# Minibinder variants against a DUF538 domain-containing protein

The target was a DUF538 domain-containing protein from Poaceae.

Target sequence: MASQAIESHRAGAEVFNGDATCRKKSAELLEELSLPKGLLPVEDIQEFGYNRATGFMWLVHGRKKLEHTFKKIKQTVSYASEVTAFVEKGKLRKITGVKTKELMLWLSVVDVYVPEASPEKVTFKTGTGLSDSFDAAAFALGE

Starting binder: SEHEEEVERKKTEFKRNFRALRSLFRQLPAAGGDSAARARIKAEMGELKPLRQRLDAEIDAAQ

All structures and changes in binding were computed, not measured.

## F14Y+F18K+L21P+R52L

In the binder's first helix, Phe14 touched target Leu105, Leu107, Thr128 and Leu130, Phe18 touched Glu102, Leu103 and Leu130, and Leu21 grazed Leu103. In its second, Arg52 hydrogen-bonded to the target's Leu103 backbone. F14Y+F18K+L21P+R52L was predicted to bind far more weakly than the start. No reliable pose emerged; a charge amid leucines and a helix-breaking proline were plausible causes.

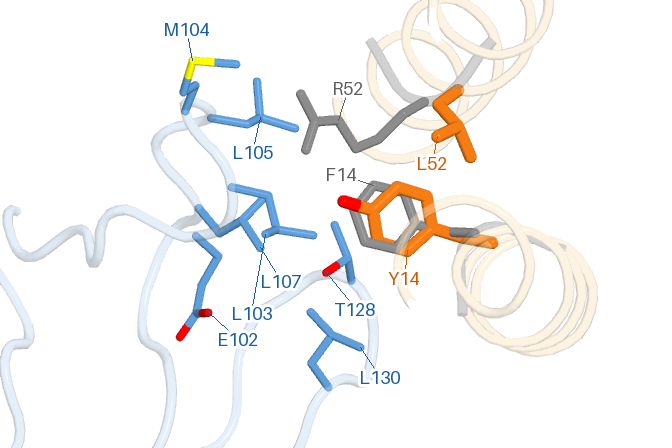
R52L and F14Y overlaid on the earlier pose, with old side chains gray, new ones orange, and target residues, including Leu103, Leu105 and Leu107, blue. Dashes in these pictures mark polar contacts in a single prediction; the text goes by what most predictions agree on, which may be fewer bonds.

## Q53N

Q53N shortened a second-helix glutamine that only brushed target Leu105. The calculation favored it, and it became the running best. Asn53 remained peripheral, and binder Arg52 stopped packing against target Leu103, so the contacts did not explain the gain.

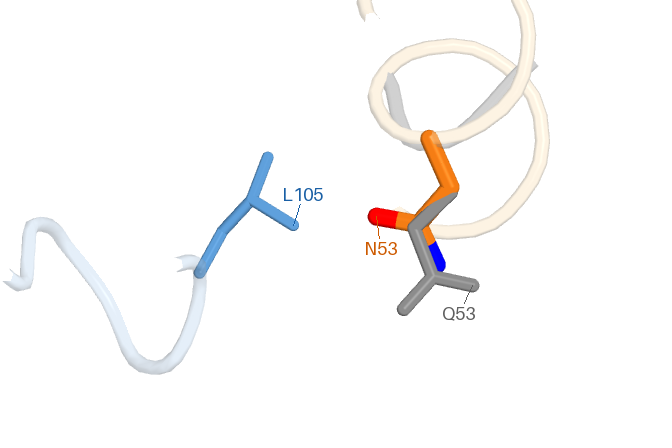
Q53N beside target Leu105.

## F14L+K15M+F25L+D60N

This variant replaced binder Phe14 along with Lys15, Phe25 and Asp60, which lay against target Gly129 and Leu130, against Leu103, and near Ser108, respectively. It was expected to be a much weaker binder than the running best. Its placement was uncertain, perhaps because two smaller side chains covered the target's leucines poorly.

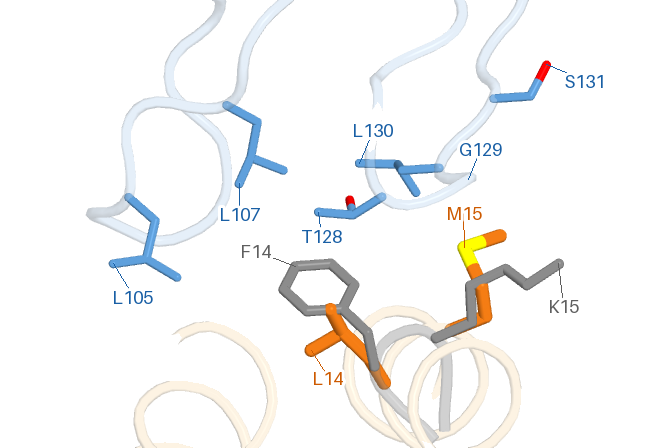
K15M and F14L near target Leu107, Thr128, Gly129 and Leu130.

## K49F

Lys49, in the binder's second helix, scarcely reached target Met104. K49F was predicted to destabilize the complex. The ring rested on Met104 and binder Arg52 gained a hydrogen bond to the target's Glu102 backbone, which left the loss unexplained.

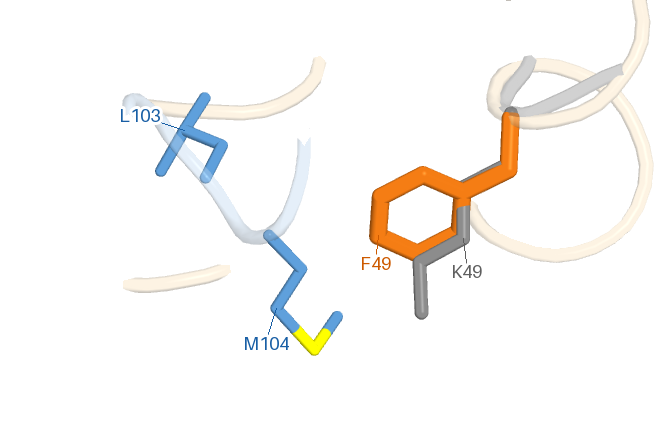
K49F beside target Leu103 and Met104.

## L21T

L21T put threonine where binder Leu21 had skimmed target Leu103. The calculation disfavored it. Thr21 packed against Leu103, but binder Arg52 lost its hydrogen bond there and binder Asp56 left target Thr128. Threonine, a poorer helix former, may have shifted the fit.

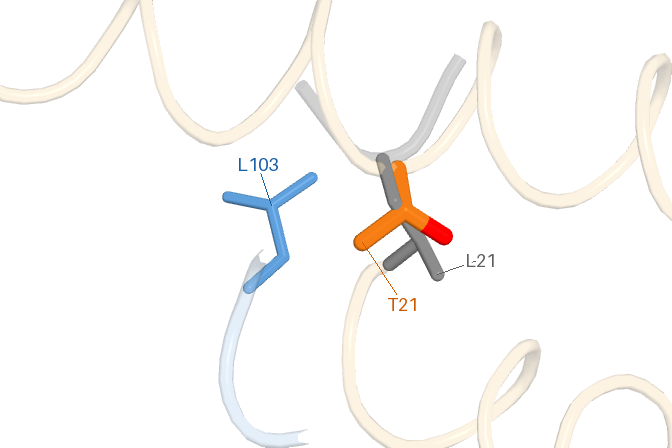
L21T beside target Leu103.

## F14Y+K15M+F18Y+D60P

Binder Phe14, Lys15 and Phe18 all met target Leu130, while Asp60 sat near target Ser108. With all four replaced, predicted binding was far weaker. No dependable pose was found; buried hydroxyls or a proline within the second helix could have been responsible.

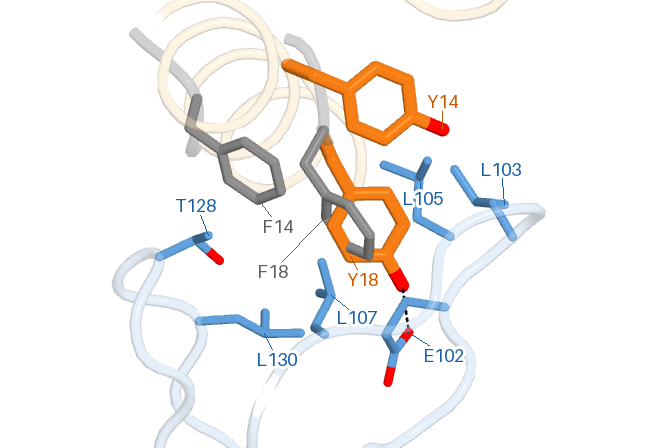
F14Y and F18Y near target Leu103, Leu107 and Leu130.

## F18I+R52K+D56G+I59L

These replacements altered binder Phe18 and Arg52, both contacting target Leu103, and Asp56 and Ile59, both on target Thr128. The variant was strongly disfavored by the calculation. Ile18, Lys52 and Leu59 kept the old partners, and binder Arg22 gained salt bridges to target Glu102 and Asp132. However, Gly56 hardly reached the target, and binder Phe14 lost target Leu130. The salt bridges apparently could not offset lost bulk or glycine's flexibility.

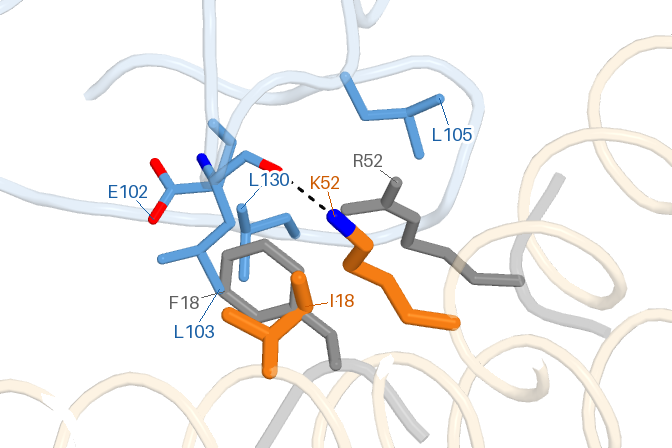
F18I and R52K near target Glu102, Leu103, Leu105 and Leu130.

## K15R+K49M+R52L+D56E

Binder Lys15 had rested on target Gly129 and Leu130, and Lys49 near Met104; binder Arg52 had bonded to the Leu103 backbone, and Asp56 touched Leu105 and Thr128. K15R+K49M+R52L+D56E was predicted to bind more tightly and became the running best.

Arg15 hydrogen-bonded to the target's Thr128 backbone, Met49 covered target Met104 and Leu105, and Leu52 lay on Leu105 without the old bond. Glu56 touched target Leu107 and Thr128 and hydrogen-bonded to Ser108. Binder Phe18, Leu21 and Arg22 also gained packing. Broader nonpolar coverage probably helped, though no single replacement could be credited.

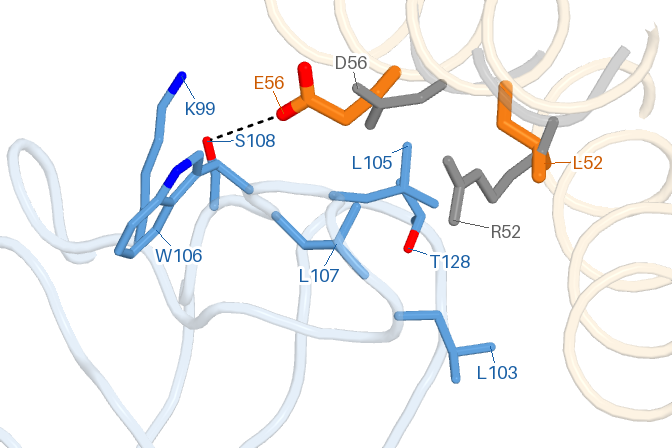
D56E and R52L near target Leu105, Leu107, Ser108 and Thr128.

## M49L

M49L replaced the binder methionine lying across target Met104 and Leu105. Predicted binding was essentially unchanged, so Met49 stayed. Leucine reached both residues, suggesting that a similarly sized nonpolar chain served equally well.

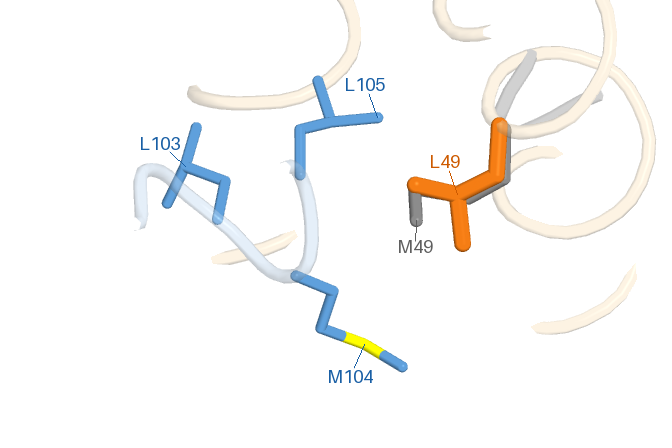
M49L beside target Met104 and Leu105.

## F18L

Binder Phe18 spanned target Glu102, Leu103, Leu105 and Leu130. F18L was expected to give a weaker binder. Leu18 retained only Leu130, which binder Phe14 no longer touched. The ring's breadth seemed to matter more than a new salt bridge between binder Arg22 and target Glu102.

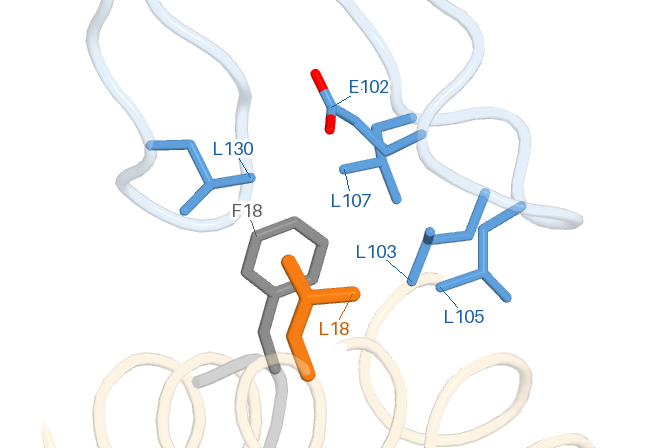
F18L among target Glu102, Leu103, Leu105 and Leu130.

## F25P

F25P removed a first-helix ring from target Leu103 and Met104. It was predicted to destabilize the complex. Pro25 made no lasting target contact and, lacking a backbone amide hydrogen, may also have disturbed the helix.

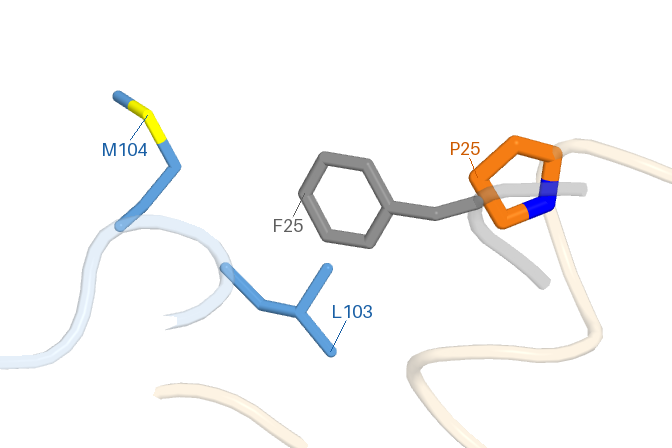
F25P beside target Leu103 and Met104.

## K11D+F14Y+R22S+E56Y

Before these replacements, binder Lys11, Phe14 and Glu56 all touched target Thr128, and Arg22 leaned on target Leu103. The calculation heavily disfavored the variant. It could not be placed reliably, so the cause was unclear, although it shared F14Y with earlier variants that behaved similarly.

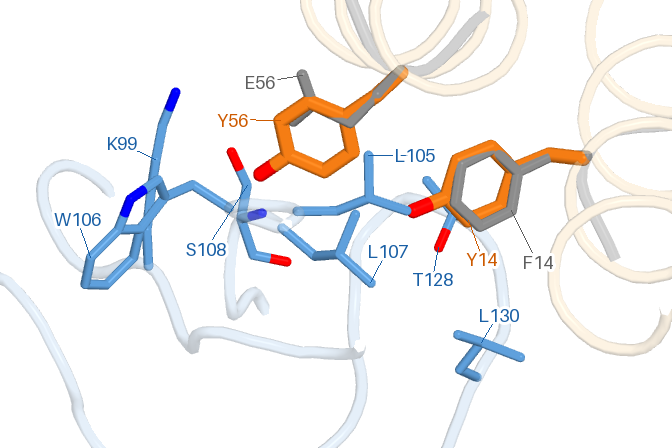
E56Y and F14Y overlaid on the earlier pose, near target Leu107, Ser108 and Thr128.

## E56L

Binder Glu56 lay against target Leu107 and Thr128 and hydrogen-bonded to Ser108. E56L was predicted to stabilize the complex and was carried forward. Leu56 settled on target Leu105 and Leu107, giving up that bond, while binder Ile59 left target Thr128. A nonpolar chain probably suited these leucines better than a carboxylate, which is costly to withdraw from water.

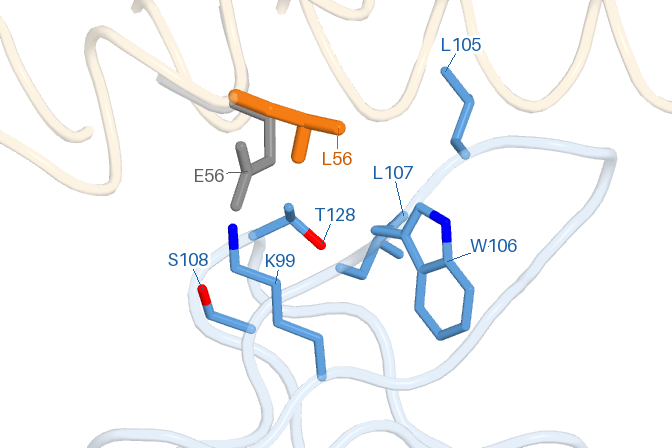
E56L near target Leu105, Leu107, Ser108 and Thr128.

## R15Q

R15Q replaced the binder arginine that bonded to the target's Thr128 backbone and touched Leu130. The calculation was indifferent, and Arg15 remained. Glutamine made both contacts, so the positive charge appeared dispensable.

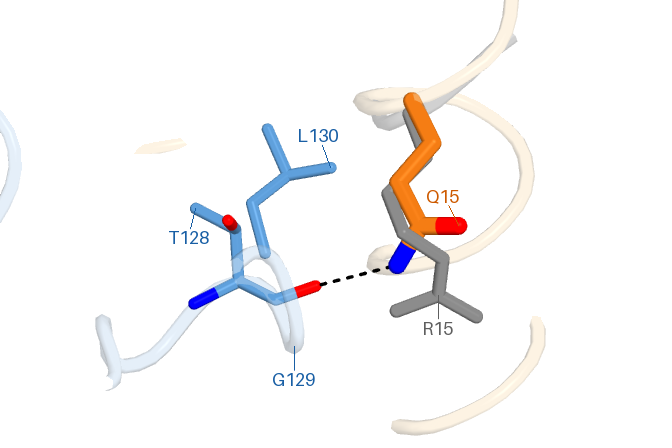
R15Q beside target Thr128, Gly129 and Leu130.

## M49I

M49I introduced a beta-branched chain where binder Met49 covered target Met104 and Leu105. It was predicted to bind about as tightly and was not kept. Ile49 touched only Met104, and binder Leu56 also lost Leu105, suggesting some tolerance in how that target residue was covered.

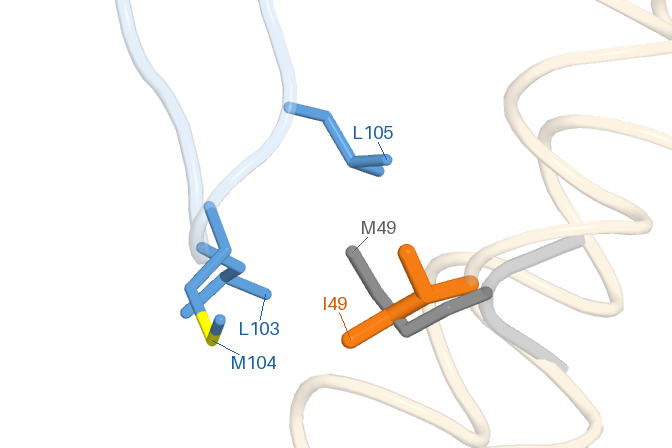
M49I beside target Met104 and Leu105.

## K11T+F25Y+M49Y+N53Y

Binder Lys11 bonded to the target's Gly127 backbone, Phe25 and Met49 shared target Met104, and Asn53 grazed target Leu105. Replacing them left predicted binding about level, and the running best stood. Tyr49 bonded to the target's Leu103 backbone and Tyr53 packed against Leu105, but Thr11 lacked the Gly127 bond and Tyr25 missed Met104. Gains and losses may have cancelled.

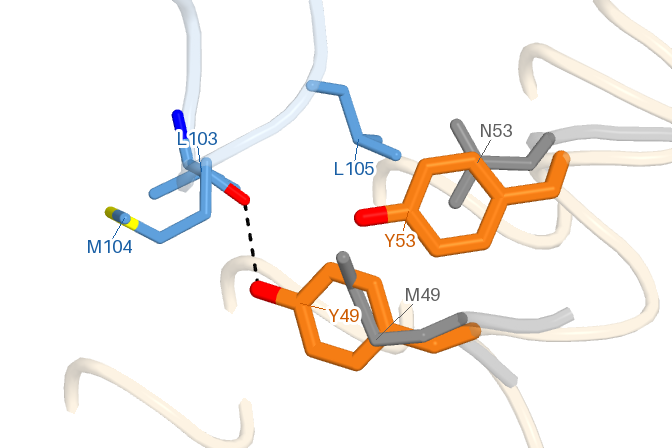
M49Y and N53Y near target Leu103, Met104 and Leu105.

## K11N+F14Y+L52F+N53M

This variant changed binder Lys11 and Phe14, both on target Thr128, with Leu52 and Asn53, on and near target Leu105. A far weaker binder was expected. No trustworthy pose was obtained, and suspicion again fell on F14Y, whose hydroxyl might fit poorly near target Leu107.

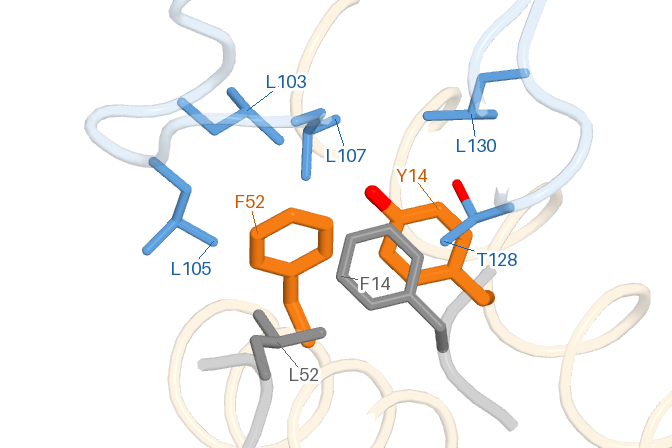
F14Y and L52F near target Leu105, Leu107 and Thr128.

## R22H+L52F+I59L+Q63F

Binder Arg22 and Leu52 touched target Leu103 and Leu105, respectively; Ile59 brushed target Gly127, whose backbone bonded to the binder's terminal Gln63. The variant was predicted to bind more weakly. His22 and Phe52 kept those partners and Leu59 reached target Thr128, but Phe63 lost the bond. Binder Met49 left target Met104, and binder Phe14 took over from Leu56 on target Leu105, possibly reflecting crowding by Phe52.

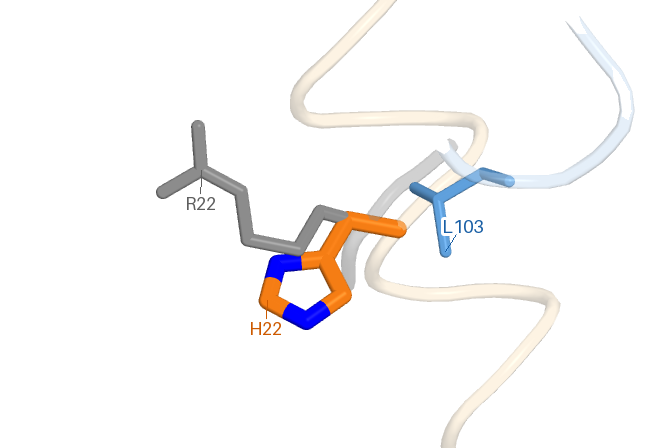
R22H beside target Leu103.

## Q63T

Q63T shortened the binder's last residue, which hydrogen-bonded to the target's Gly127 backbone. Computed binding hardly moved, and Gln63 was retained. Thr63 made no persistent target contact, suggesting that this terminal bond contributed little.

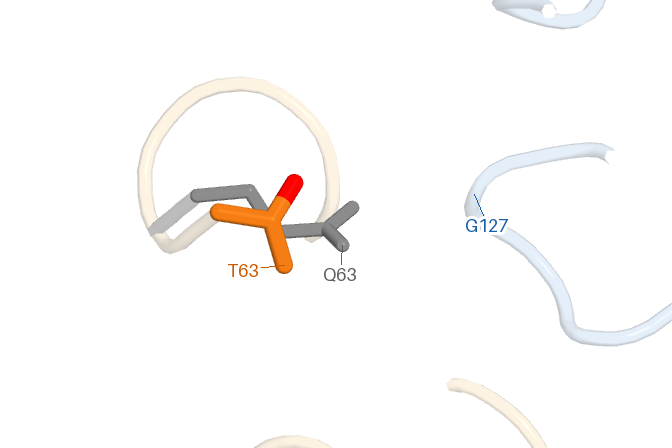
Q63T beside target Gly127.

## The resulting design and the target's preferences

The best design overall carried K15R+K49M+R52L+Q53N+D56L relative to the start. It was predicted to bind far more tightly, with a confidently modelled interface.

Final binder: SEHEEEVERKKTEFRRNFRALRSLFRQLPAAGGDSAARARIKAEMGELMPLLNRLLAEIDAAQ

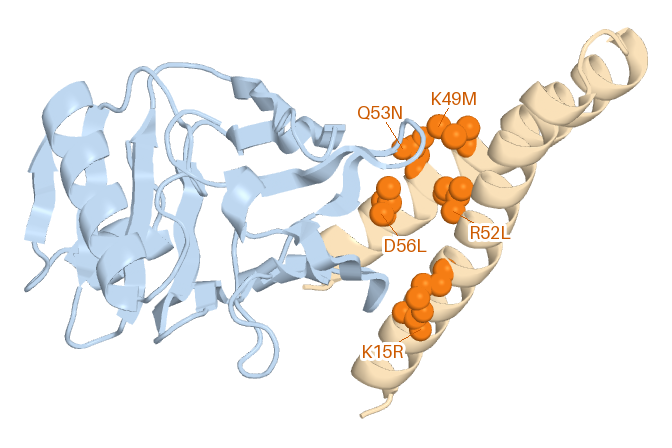
The final complex, with the target pale blue, the binder pale orange and side chains differing from the start as orange spheres.

The predictions favored nonpolar coverage of target Leu103, Met104, Leu105, Leu107 and Leu130. On the binder's first helix, that meant phenylalanine at 14, 18 and 25 and leucine at 21, although Tyr25 was tolerated in combination. On the second, it meant leucine at 52 and 56, with methionine, leucine or isoleucine at 49; Asn53 was favored for unclear reasons. At the edge, either arginine or glutamine at binder position 15 could donate a hydrogen bond to the target backbone, while the bonds from positions 11 and 63 seemed optional.

The predictions argued against shrinking binder Phe18, threonine at 21 and proline within the helices. Phenylalanine at 49 was also disfavored, though tyrosine there was tolerated alongside other replacements. Every variant that changed binder Phe14 was predicted to bind far more weakly, making it prudent to keep, although it was never replaced alone.